# Fitting an antibody to a plasmid stabilization protein

The starting design was an antibody Fv that rested its light chain against a plasmid stabilization protein from the Bacteroidota/Chlorobiota group. All structures and effects on binding here were computed rather than measured, and may be mistaken.

Target: MSKEIIWSSAAENDLIKILDYLNLNWNTKVTNSFLDILGKNISQVSFTPDLFPVFNKSLNIRKCVITKHNTLYYENHYSEIVILRIYDVRQNPDKLKF

Starting design: VH: QVQLVQSGAEVKKPGASVKVSCKASGYTFTDHDINWVRQAPRQGLEWMGMIDPEDGDTRYAQKFKDRVTMTRDTSTSTVYMELSSLRSEDTAVYYCAREFELTEDEGYEEYWGQGTLVTVSS VL: DIVMTQTPLSLSVTPGQPASISCRSSESQDPGKLFFYQYWYLHKPGQPPQLLIYLGFLRASGVPDRFSGSGSGTDFTLKISRVEAEDVGVYYCMQTFKFPYTFGGGTKVEIK

Modelled complex:
């Protein structure tokens, strides 16, 4: 049974920035391809959230690789999944905050 | 600043045709698709089709495919929707709307015409 | 064609109380992709439809934060945390994943 997906404000901003970047530097086709991949992965997280790697055990954060550049970070709660960040793994890891 | 201004209300008899205009301003006309949506009394919203103003390419919902024609005139930044063989159930408010597609920053805002009432009565 | 099924058909809500509207897609092959091609609109009499939610969950420009969209697979929800008088109208979900684009049947929201 799939869980409801809840987006943090930080994750919303991350997504908007990615879409703006893709639209500015590429095109709508590339942007839609990213959305297709992201959607499939979020669906998998919603159905099988415990099968993805733990990123931070004490904070209960898991990760799901979306592309070679972007990773989705989320919390698995009883009835819902909270998407925390979509982060470009080429950026400074010290800037990744939850 | 973006505006879509539609032609005025029309009264038609069954079997006639109607052509509704939608004049765009405040943006580059050929950059965005225009959709047509209608709502009959006591019914929901219904997508009729769309036109790419750059090349005039169209897509129509199957329900309307044999009766609808969408065209554009780039010199006046105007799209047209013509519905033929009118029936009483075609009585509706017809809207043109820019941007149902997921596009860059502009895709996060939609612009709609004011609506055009078409009444089909005998 | 993708059928978008809305429930309930109508809601009568006390001002300040929450409301929840459900929309289910008939898409069975790529449900995860559908999420970002799903929209919510409010249609008030005498006005054109107003976009509320795009990409399944993002609020359109000028839409108050009491509106939120969510979904999983083929099931989508619009929530209004506190219904106000200006929220009265008919709410529609819509998909743009496949042609033809299709709307849900609508949910009428009224203040009691």
């Amino acid at each position: 049974m799939s869980k409801e997906i809840i987006w943090s404000s930080a994750a919303e901003n991350d997504l908007i920035k990615i879409l703006d970047y893709l639209n500015l530097n590429w095109n709508t086709k590339v942007t839609n391809s990213f959305l297709d991949i992201l959607g499939k992965n979020i669906s998998q997280v919603s159905f099988t959230p415990d099968l993805f790697p733990v990123f931070n055990k004490s904070l209960n954060i898991r990760k799901c690789v979306i592309t070679k550049h972007n990773t989705l970070y989320y919390e698995n709660h009883y009835s819902e999944i909270v998407i925390l960040r979509i982060y470009d793994v080429r950026q400074n890891p010290d800037k990744l905050k939850f | 600043q973006v505006q879509l201004v539609q032609s005025g209300a029309e009264v038609k008899k069954p079997g006639a045709s109607v052509k509704v205009s939608c004049k765009a301003s405040g943006y580059t006309f050929t950059d965005h698709d225009i959709n047509w949506v209608r709502q009959a009394p006591r019914q929901g919203l219904e997508w009729m089709g769309m036109i790419d103003p750059e090349d005039g390419d169209t897509r129509y919902a199957q329900k309307f495919k044999d009766r609808v024609t969408m065209t554009r005139d780039t010199s006046t930044s105007t799209v047209y929707m013509e519905l033929s063989s009118l029936r009483s159930e075609d009585t509706a408010v017809y809207y043109c709307a820019r941007e149902f597609e997921l596009t860059e920053d502009e895709g996060y805002e939609e612009y709609w015409g004011q609506g055009t009432l078409v009444t089909v009565s005998s | 064609d993708i059928v978008m099924t809305q429930t309930p058909l109508s809601l009568s809500v006390t001002p300040g109380q929450p409301a929840s509207i459900s929309c289910r897609s008939s898409e069975s092959q790529d449900p995860g992709k559908l999420f970002f091609y799903q929209y919510w609109y409010l249609h008030k009499p005498g006005q054109p439809p107003q976009l509320l939610i795009y990409l399944g969950f993002l609020r359109a420009s000028g839409v108050p934060d009491r509106f939120s969209g969510s979904g999983s697979g083929t099931d989508f929800t619009l929530k209004i945390s506190r219904v106000e008088a200006e929220d009265v109208g008919v709410y529609y979900c819509m998909q743009t994943f496949k042609f033809p684009y299709t709307f849900g049947g609508g949910t009428k929201v009224e203040i009691k």

Numbering runs sequentially along each chain. Light-chain CDR-L1 and CDR-L2 covered a largely hydrophobic surface around target W7, L15 and L35, while the framework reached target S2 and E4. The heavy chain made no lasting contact.

## CDR-H3 and CDR-L1 along the helices

The first mutant combined heavy-chain D31N, L102V and T103S, all at positions without stable target contacts. It was predicted to be beneficial and became the running best. Heavy-chain V102 lay against target L19 and hydrogen-bonded through its backbone to target N23, while heavy-chain S103 grazed target D20. This CDR-H3 foothold may have outweighed a lost framework salt bridge.

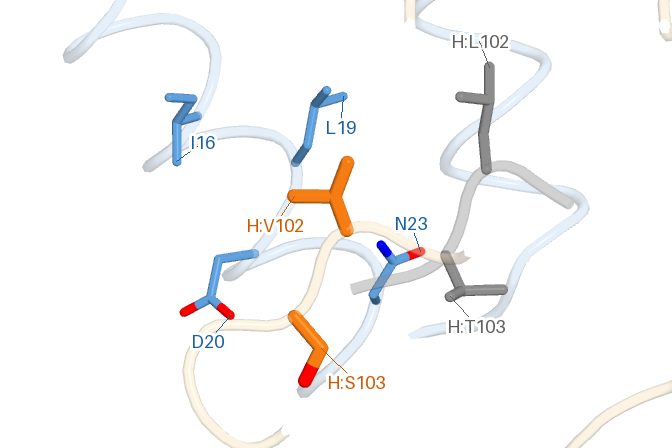
Heavy-chain L102V and T103S, with old side chains in gray overlaid on the new pose, new ones in orange, and target I16, L19, D20 and N23 in blue. Only one of the repeated predictions is pictured each time, with dashes for its possible hydrogen bonds; the discussion ignores those that don't recur across predictions.

Light-chain Y37R replaced a tyrosine that hydrogen-bonded to target D36 and the backbone of target N32. Predicted to be beneficial, it was carried forward. The arginine formed a salt bridge with target D36, suggesting that a positive charge suited this acidic spot better than a hydroxyl.

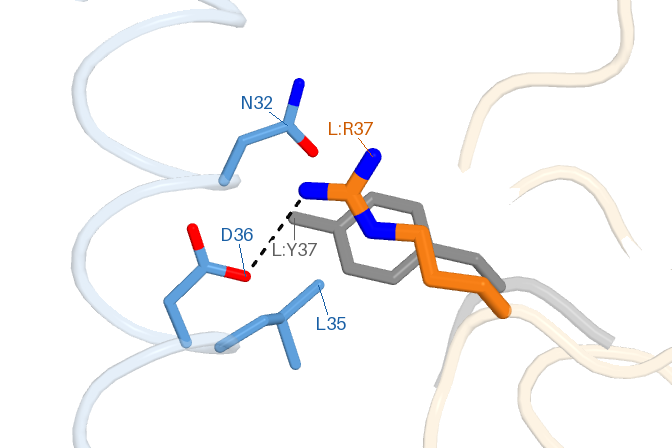
Light-chain Y37R beside target N32, L35 and D36.

## The hydrophobic patch and nearby loops

Next came heavy-chain E104P with light-chain F36L and Q38R. The glutamate had sat near the like-charged target D20, the phenylalanine had covered target W7, L35, L38, G39 and I42, and the glutamine had no target partner. The set was predicted to be strongly deleterious. Proline touched target D20, leucine reached only target L38 and G39, and arginine found nothing. CDR-H3 lost hydrogen bonds to target D20 and N23, perhaps because proline constrained the loop.

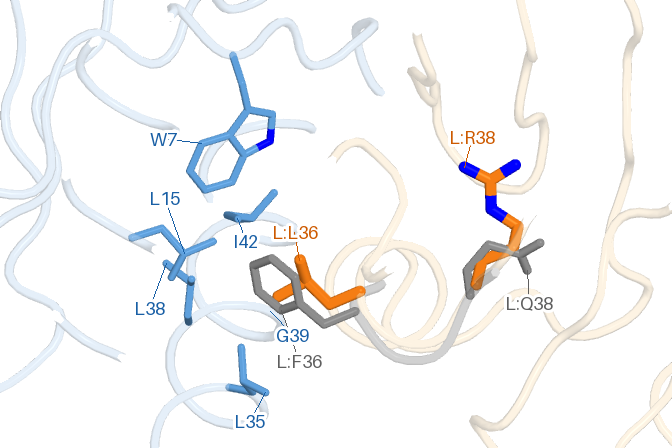
Light-chain F36L and Q38R with target W7, L35, L38, G39 and I42.

Light-chain Y101F removed a hydroxyl from a CDR-L3 residue with no regular target contact. This lone substitution was predicted to be deleterious. Phenylalanine also stayed clear of the target, yet framework hydrogen bonds to target K3 and E4 disappeared. Local contacts did not explain why.

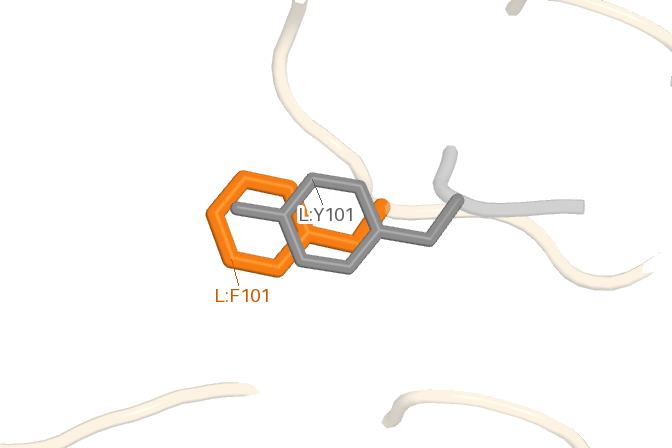
Light-chain Y101F, with no target residue near enough to draw.

Heavy-chain E101V, at a glutamate that skimmed target T28, was paired with light-chain F36L on the hydrophobic patch. The prediction was neutral, leaving the running best unchanged. Valine met target N23, and neighboring CDR-H3 residues reached target I16 and K17, possibly offsetting the leucine's smaller footprint.

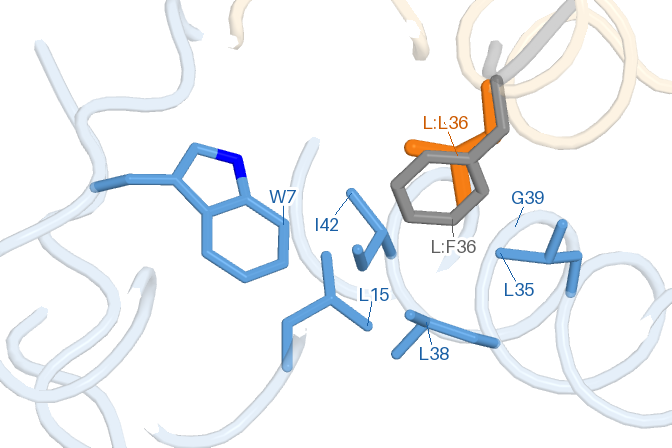
Light-chain F36L among target W7, L15, L35, L38 and I42.

Another mutant joined light-chain F36L to light-chain F97V, at a position off the contact surface. It too was predicted to be neutral and was set aside. Leucine touched only target L38, but CDR-L1 gained contacts with target S43 and F47 as CDR-H3 lost hydrogen bonds, apparently an even trade.

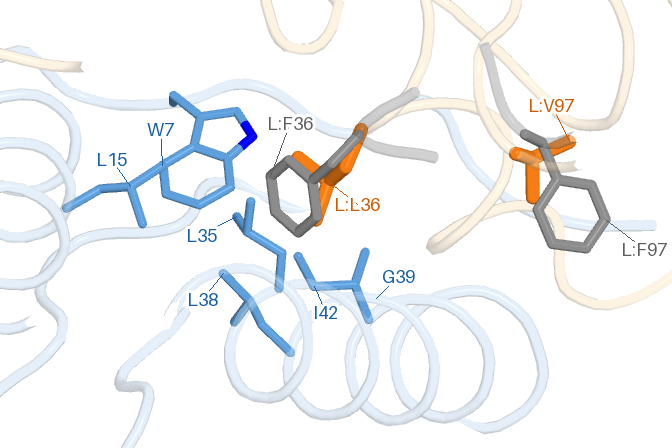
Light-chain F36L and F97V with target W7, L35, L38 and I42.

## CDR-L1 between strand and helix

Heavy-chain E104Y and light-chain F35Q replaced the glutamate near target D20 and a phenylalanine resting on target I5 and I42. Together they were predicted to be deleterious. Tyrosine lay against target I16 and D20, while glutamine met only target G39. Losing the phenylalanine's hydrophobic contacts, plus hydrogen bonds to target D20 and S2, may have outweighed any relief of charge repulsion.

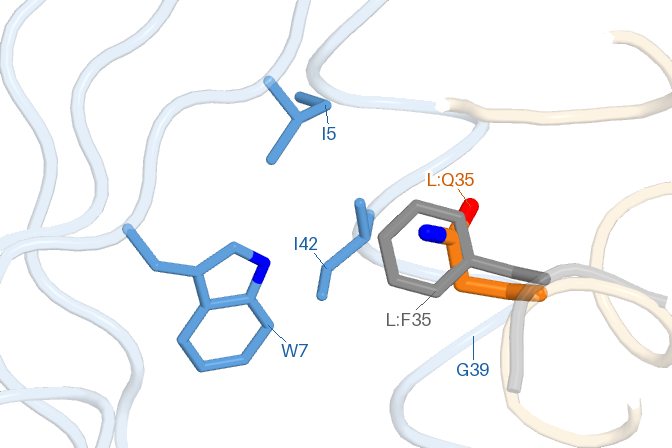
Light-chain F35Q near target I5, W7, G39 and I42.

Light-chain K33R, F35Q and F36L changed both CDR-L1 phenylalanines and a lysine lying against target D36 and K40. This combination was predicted to be beneficial and became the running best. Arginine hydrogen-bonded to the backbone of target D36, glutamine bonded to target W7 and the I5 backbone, and leucine touched target L38. Light-chain D30 also bonded to target S43, and heavy-chain D52 formed a salt bridge with target K29. Glutamine had made neither of its bonds in the previous mutant, so its value probably depended on its neighbors.

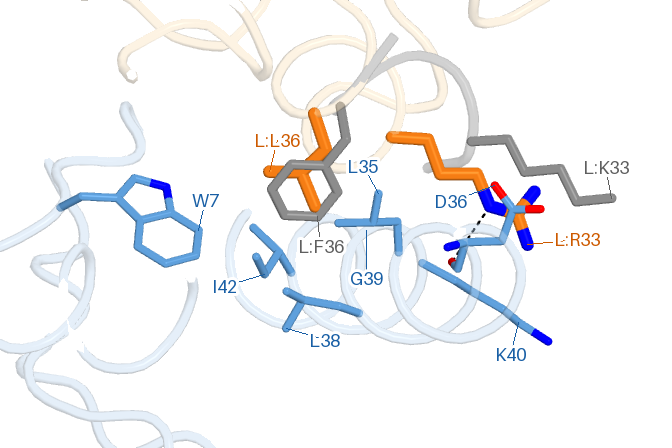
Light-chain F36L and K33R with target W7, D36, L38, G39 and K40.

Light-chain D30H, G32H and Q35M altered an aspartate and a glycine that both bonded to target S43, along with the new glutamine. A strongly deleterious effect was predicted. Light-chain H32 lay against target I5, I42, S43 and S46, but the other substituted residues disengaged. Added bulk seemed a poor replacement for well-aligned hydrogen bonds.

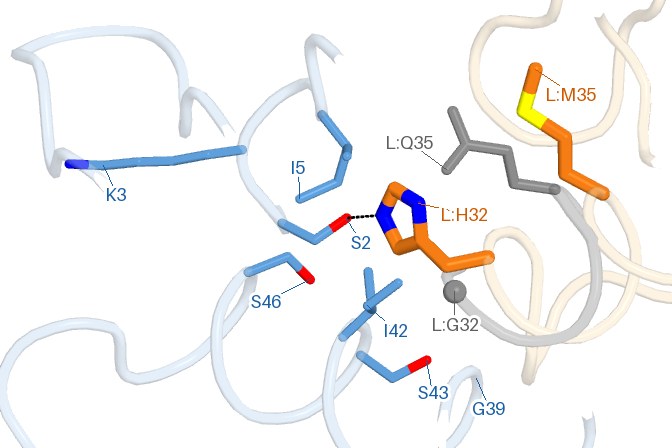
Light-chain G32H and Q35M near target I5, I42, S43 and S46.

Heavy-chain S103Y, at a serine grazing target D20, came with light-chain G32Y and R33Q, where glycine had bonded to target S43 and arginine to target D36. The mutant was predicted to be strongly deleterious. The heavy-chain tyrosine reached target N23, and the light-chain one kept the backbone bond while touching target F47. Glutamine retained only target K40, however, and other CDR-L1 bonds to target S43 and W7 vanished, suggesting a disturbed loop.

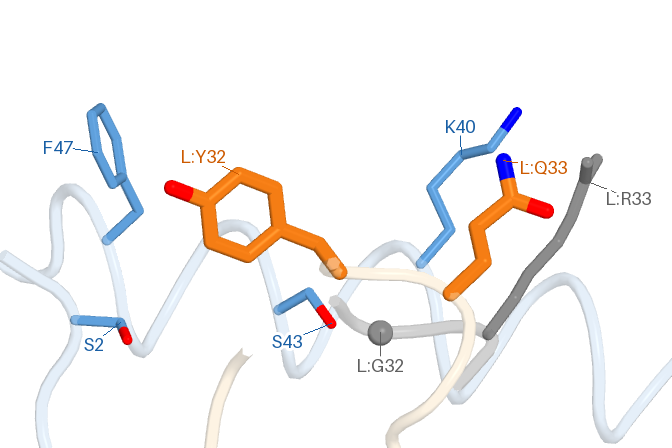
Light-chain G32Y and R33Q, old binder overlaid on the new pose, with target K40, S43 and F47.

## Across the heavy-chain and light-chain loops

Heavy-chain E101V, whose glutamate now brushed target N23, was combined with light-chain F97V, still away from the target. The pair was predicted to be beneficial and joined the running best. Heavy-chain V101 settled against target N23, and light-chain L36 reached target W7. Closer packing may have helped, though each substitution had earlier appeared in a neutral mutant and neither was tested alone.

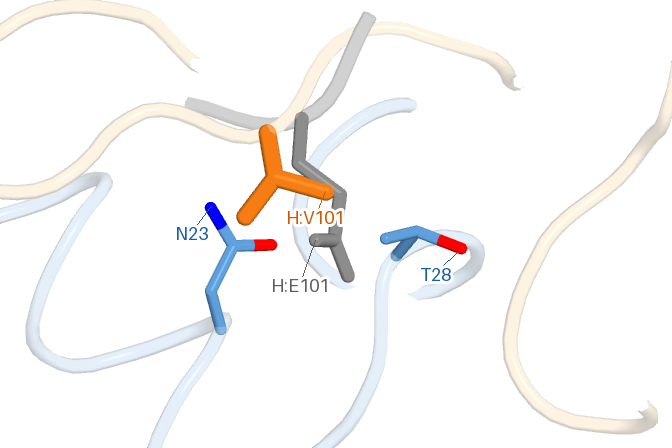
Heavy-chain E101V beside target N23 and T28.

Light-chain S28D, G32T and Q35I replaced a serine at the edge of target F47, the glycine bonded to target S43, and the glutamine bonded to target I5 and W7. The predicted effect was deleterious. Aspartate found no partner, threonine touched target K40 and S43, and isoleucine touched target I5 and G39. The old hydrogen bonds were gone, a likely cost.

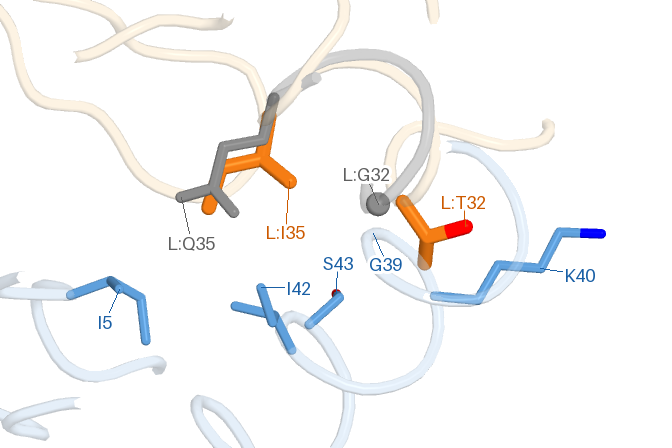
Light-chain G32T and Q35I, old binder overlaid on the new pose, with target I5, G39, K40 and S43.

Heavy-chain N31D and V102I accompanied light-chain Y101F. The asparagine had skimmed target T28, the valine had engaged target I16, L19 and N23, and the tyrosine had no target partner. Predicted to be neutral, the mutant was not kept. Isoleucine preserved the contact with target L19 and the backbone bond to target N23, probably the essentials here. The contacts left unclear why light-chain Y101F was tolerated this time.

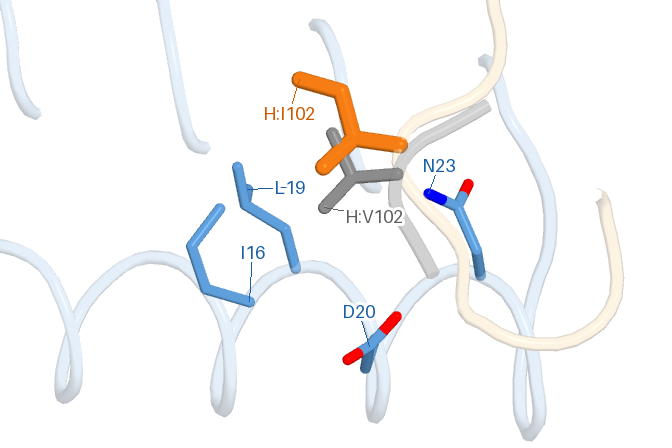
Heavy-chain V102I with target I16, L19, D20 and N23.

Heavy-chain D33G and E104P were tried with light-chain L34F. The aspartate had formed a salt bridge with target K29, the glutamate had touched target K17 and bonded through its backbone to target D20, and the leucine had no lasting contact. The result was predicted to be strongly deleterious. Glycine lost the salt bridge, proline touched target D20 without the bond, and phenylalanine added no contact. Either loss could have mattered, and proline has no backbone NH to donate.

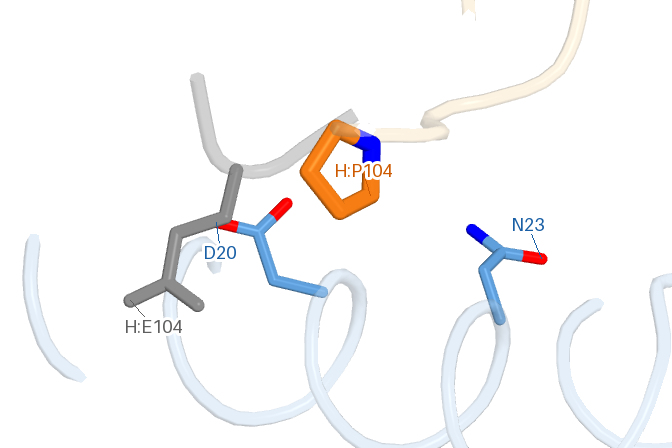
Heavy-chain E104P, old binder overlaid on the new pose, with target D20 and N23.

Heavy-chain V101Q changed the valine against target N23, alongside light-chain P31V, at a proline on target S43 and F47, and light-chain L55F, at a leucine on target L15 and L35. These substitutions were predicted to be strongly deleterious. The antibody adopted a different pose, with the new valine on target W7, L35 and L38, phenylalanine on target L19, and glutamine just reaching target N23 and L24. The new shapes may not have fitted the earlier arrangement.

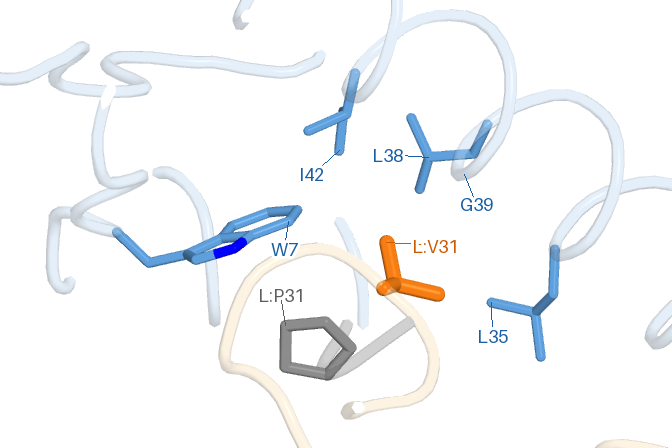
Light-chain P31V, old binder overlaid on the new pose, with target W7, L35 and L38.

Light-chain G32N, R33H and L58M replaced the glycine at target S43, an arginine now salt-bridged to target D36, and a leucine against target E12 and I16. The prediction was strongly deleterious. Methionine kept the leucine's contacts, but asparagine met target K40 and S43 without the backbone bond, and histidine scarcely reached target D36. Heavy-chain D52 also lost its salt bridge to target K29, so weakened charge pairing was a plausible cause.

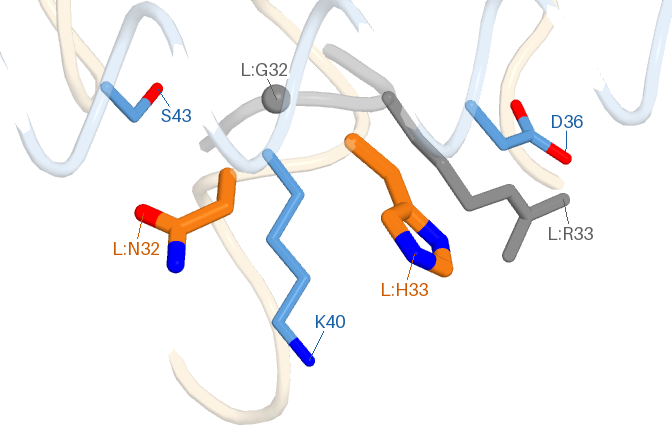
Light-chain G32N and R33H, old binder overlaid on the new pose, with target D36, K40 and S43.

## The whole interface

The overall best design carried heavy-chain D31N, E101V, L102V and T103S with light-chain K33R, F35Q, F36L, Y37R and F97V. Together these were predicted to be strongly beneficial relative to the start, with a confidently modelled interface.

Final design: VH: QVQLVQSGAEVKKPGASVKVSCKASGYTFTNHDINWVRQAPRQGLEWMGMIDPEDGDTRYAQKFKDRVTMTRDTSTSTVYMELSSLRSEDTAVYYCAREFVVSEDEGYEEYWGQGTLVTVSS VL: DIVMTQTPLSLSVTPGQPASISCRSSESQDPGRLQLRQYWYLHKPGQPPQLLIYLGFLRASGVPDRFSGSGSGTDFTLKISRVEAEDVGVYYCMQTVKFPYTFGGGTKVEIK

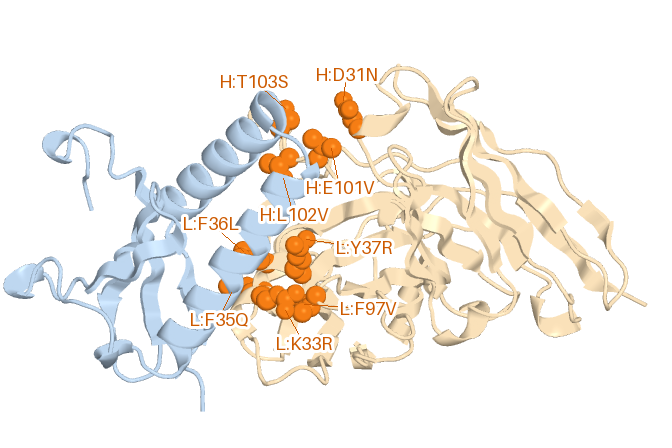
The final complex, with the target pale blue, the binder pale orange, and side chains that differ from the start as orange spheres.

The predictions favored complementary charges: arginines at light-chain 33 and 37 near target D36 and N32, and aspartates at heavy-chain 33 and 52 facing target K29. Light-chain L36, L55, F57 and L58 supplied hydrophobic cover around target W7, L15, I16 and L38, while compact aliphatic residues at heavy-chain 101 and 102 suited target N23 and L19. In CDR-L1, the favored arrangement set light-chain D30, P31 and G32 against target S43, with light-chain Q35 hydrogen-bonding to target I5 and W7.

The predictions disfavored replacing light-chain G32, making light-chain Q35 aliphatic, putting proline at heavy-chain 104, or removing the salt bridges to target K29 and D36, although each of these warnings came from mutants with several substitutions.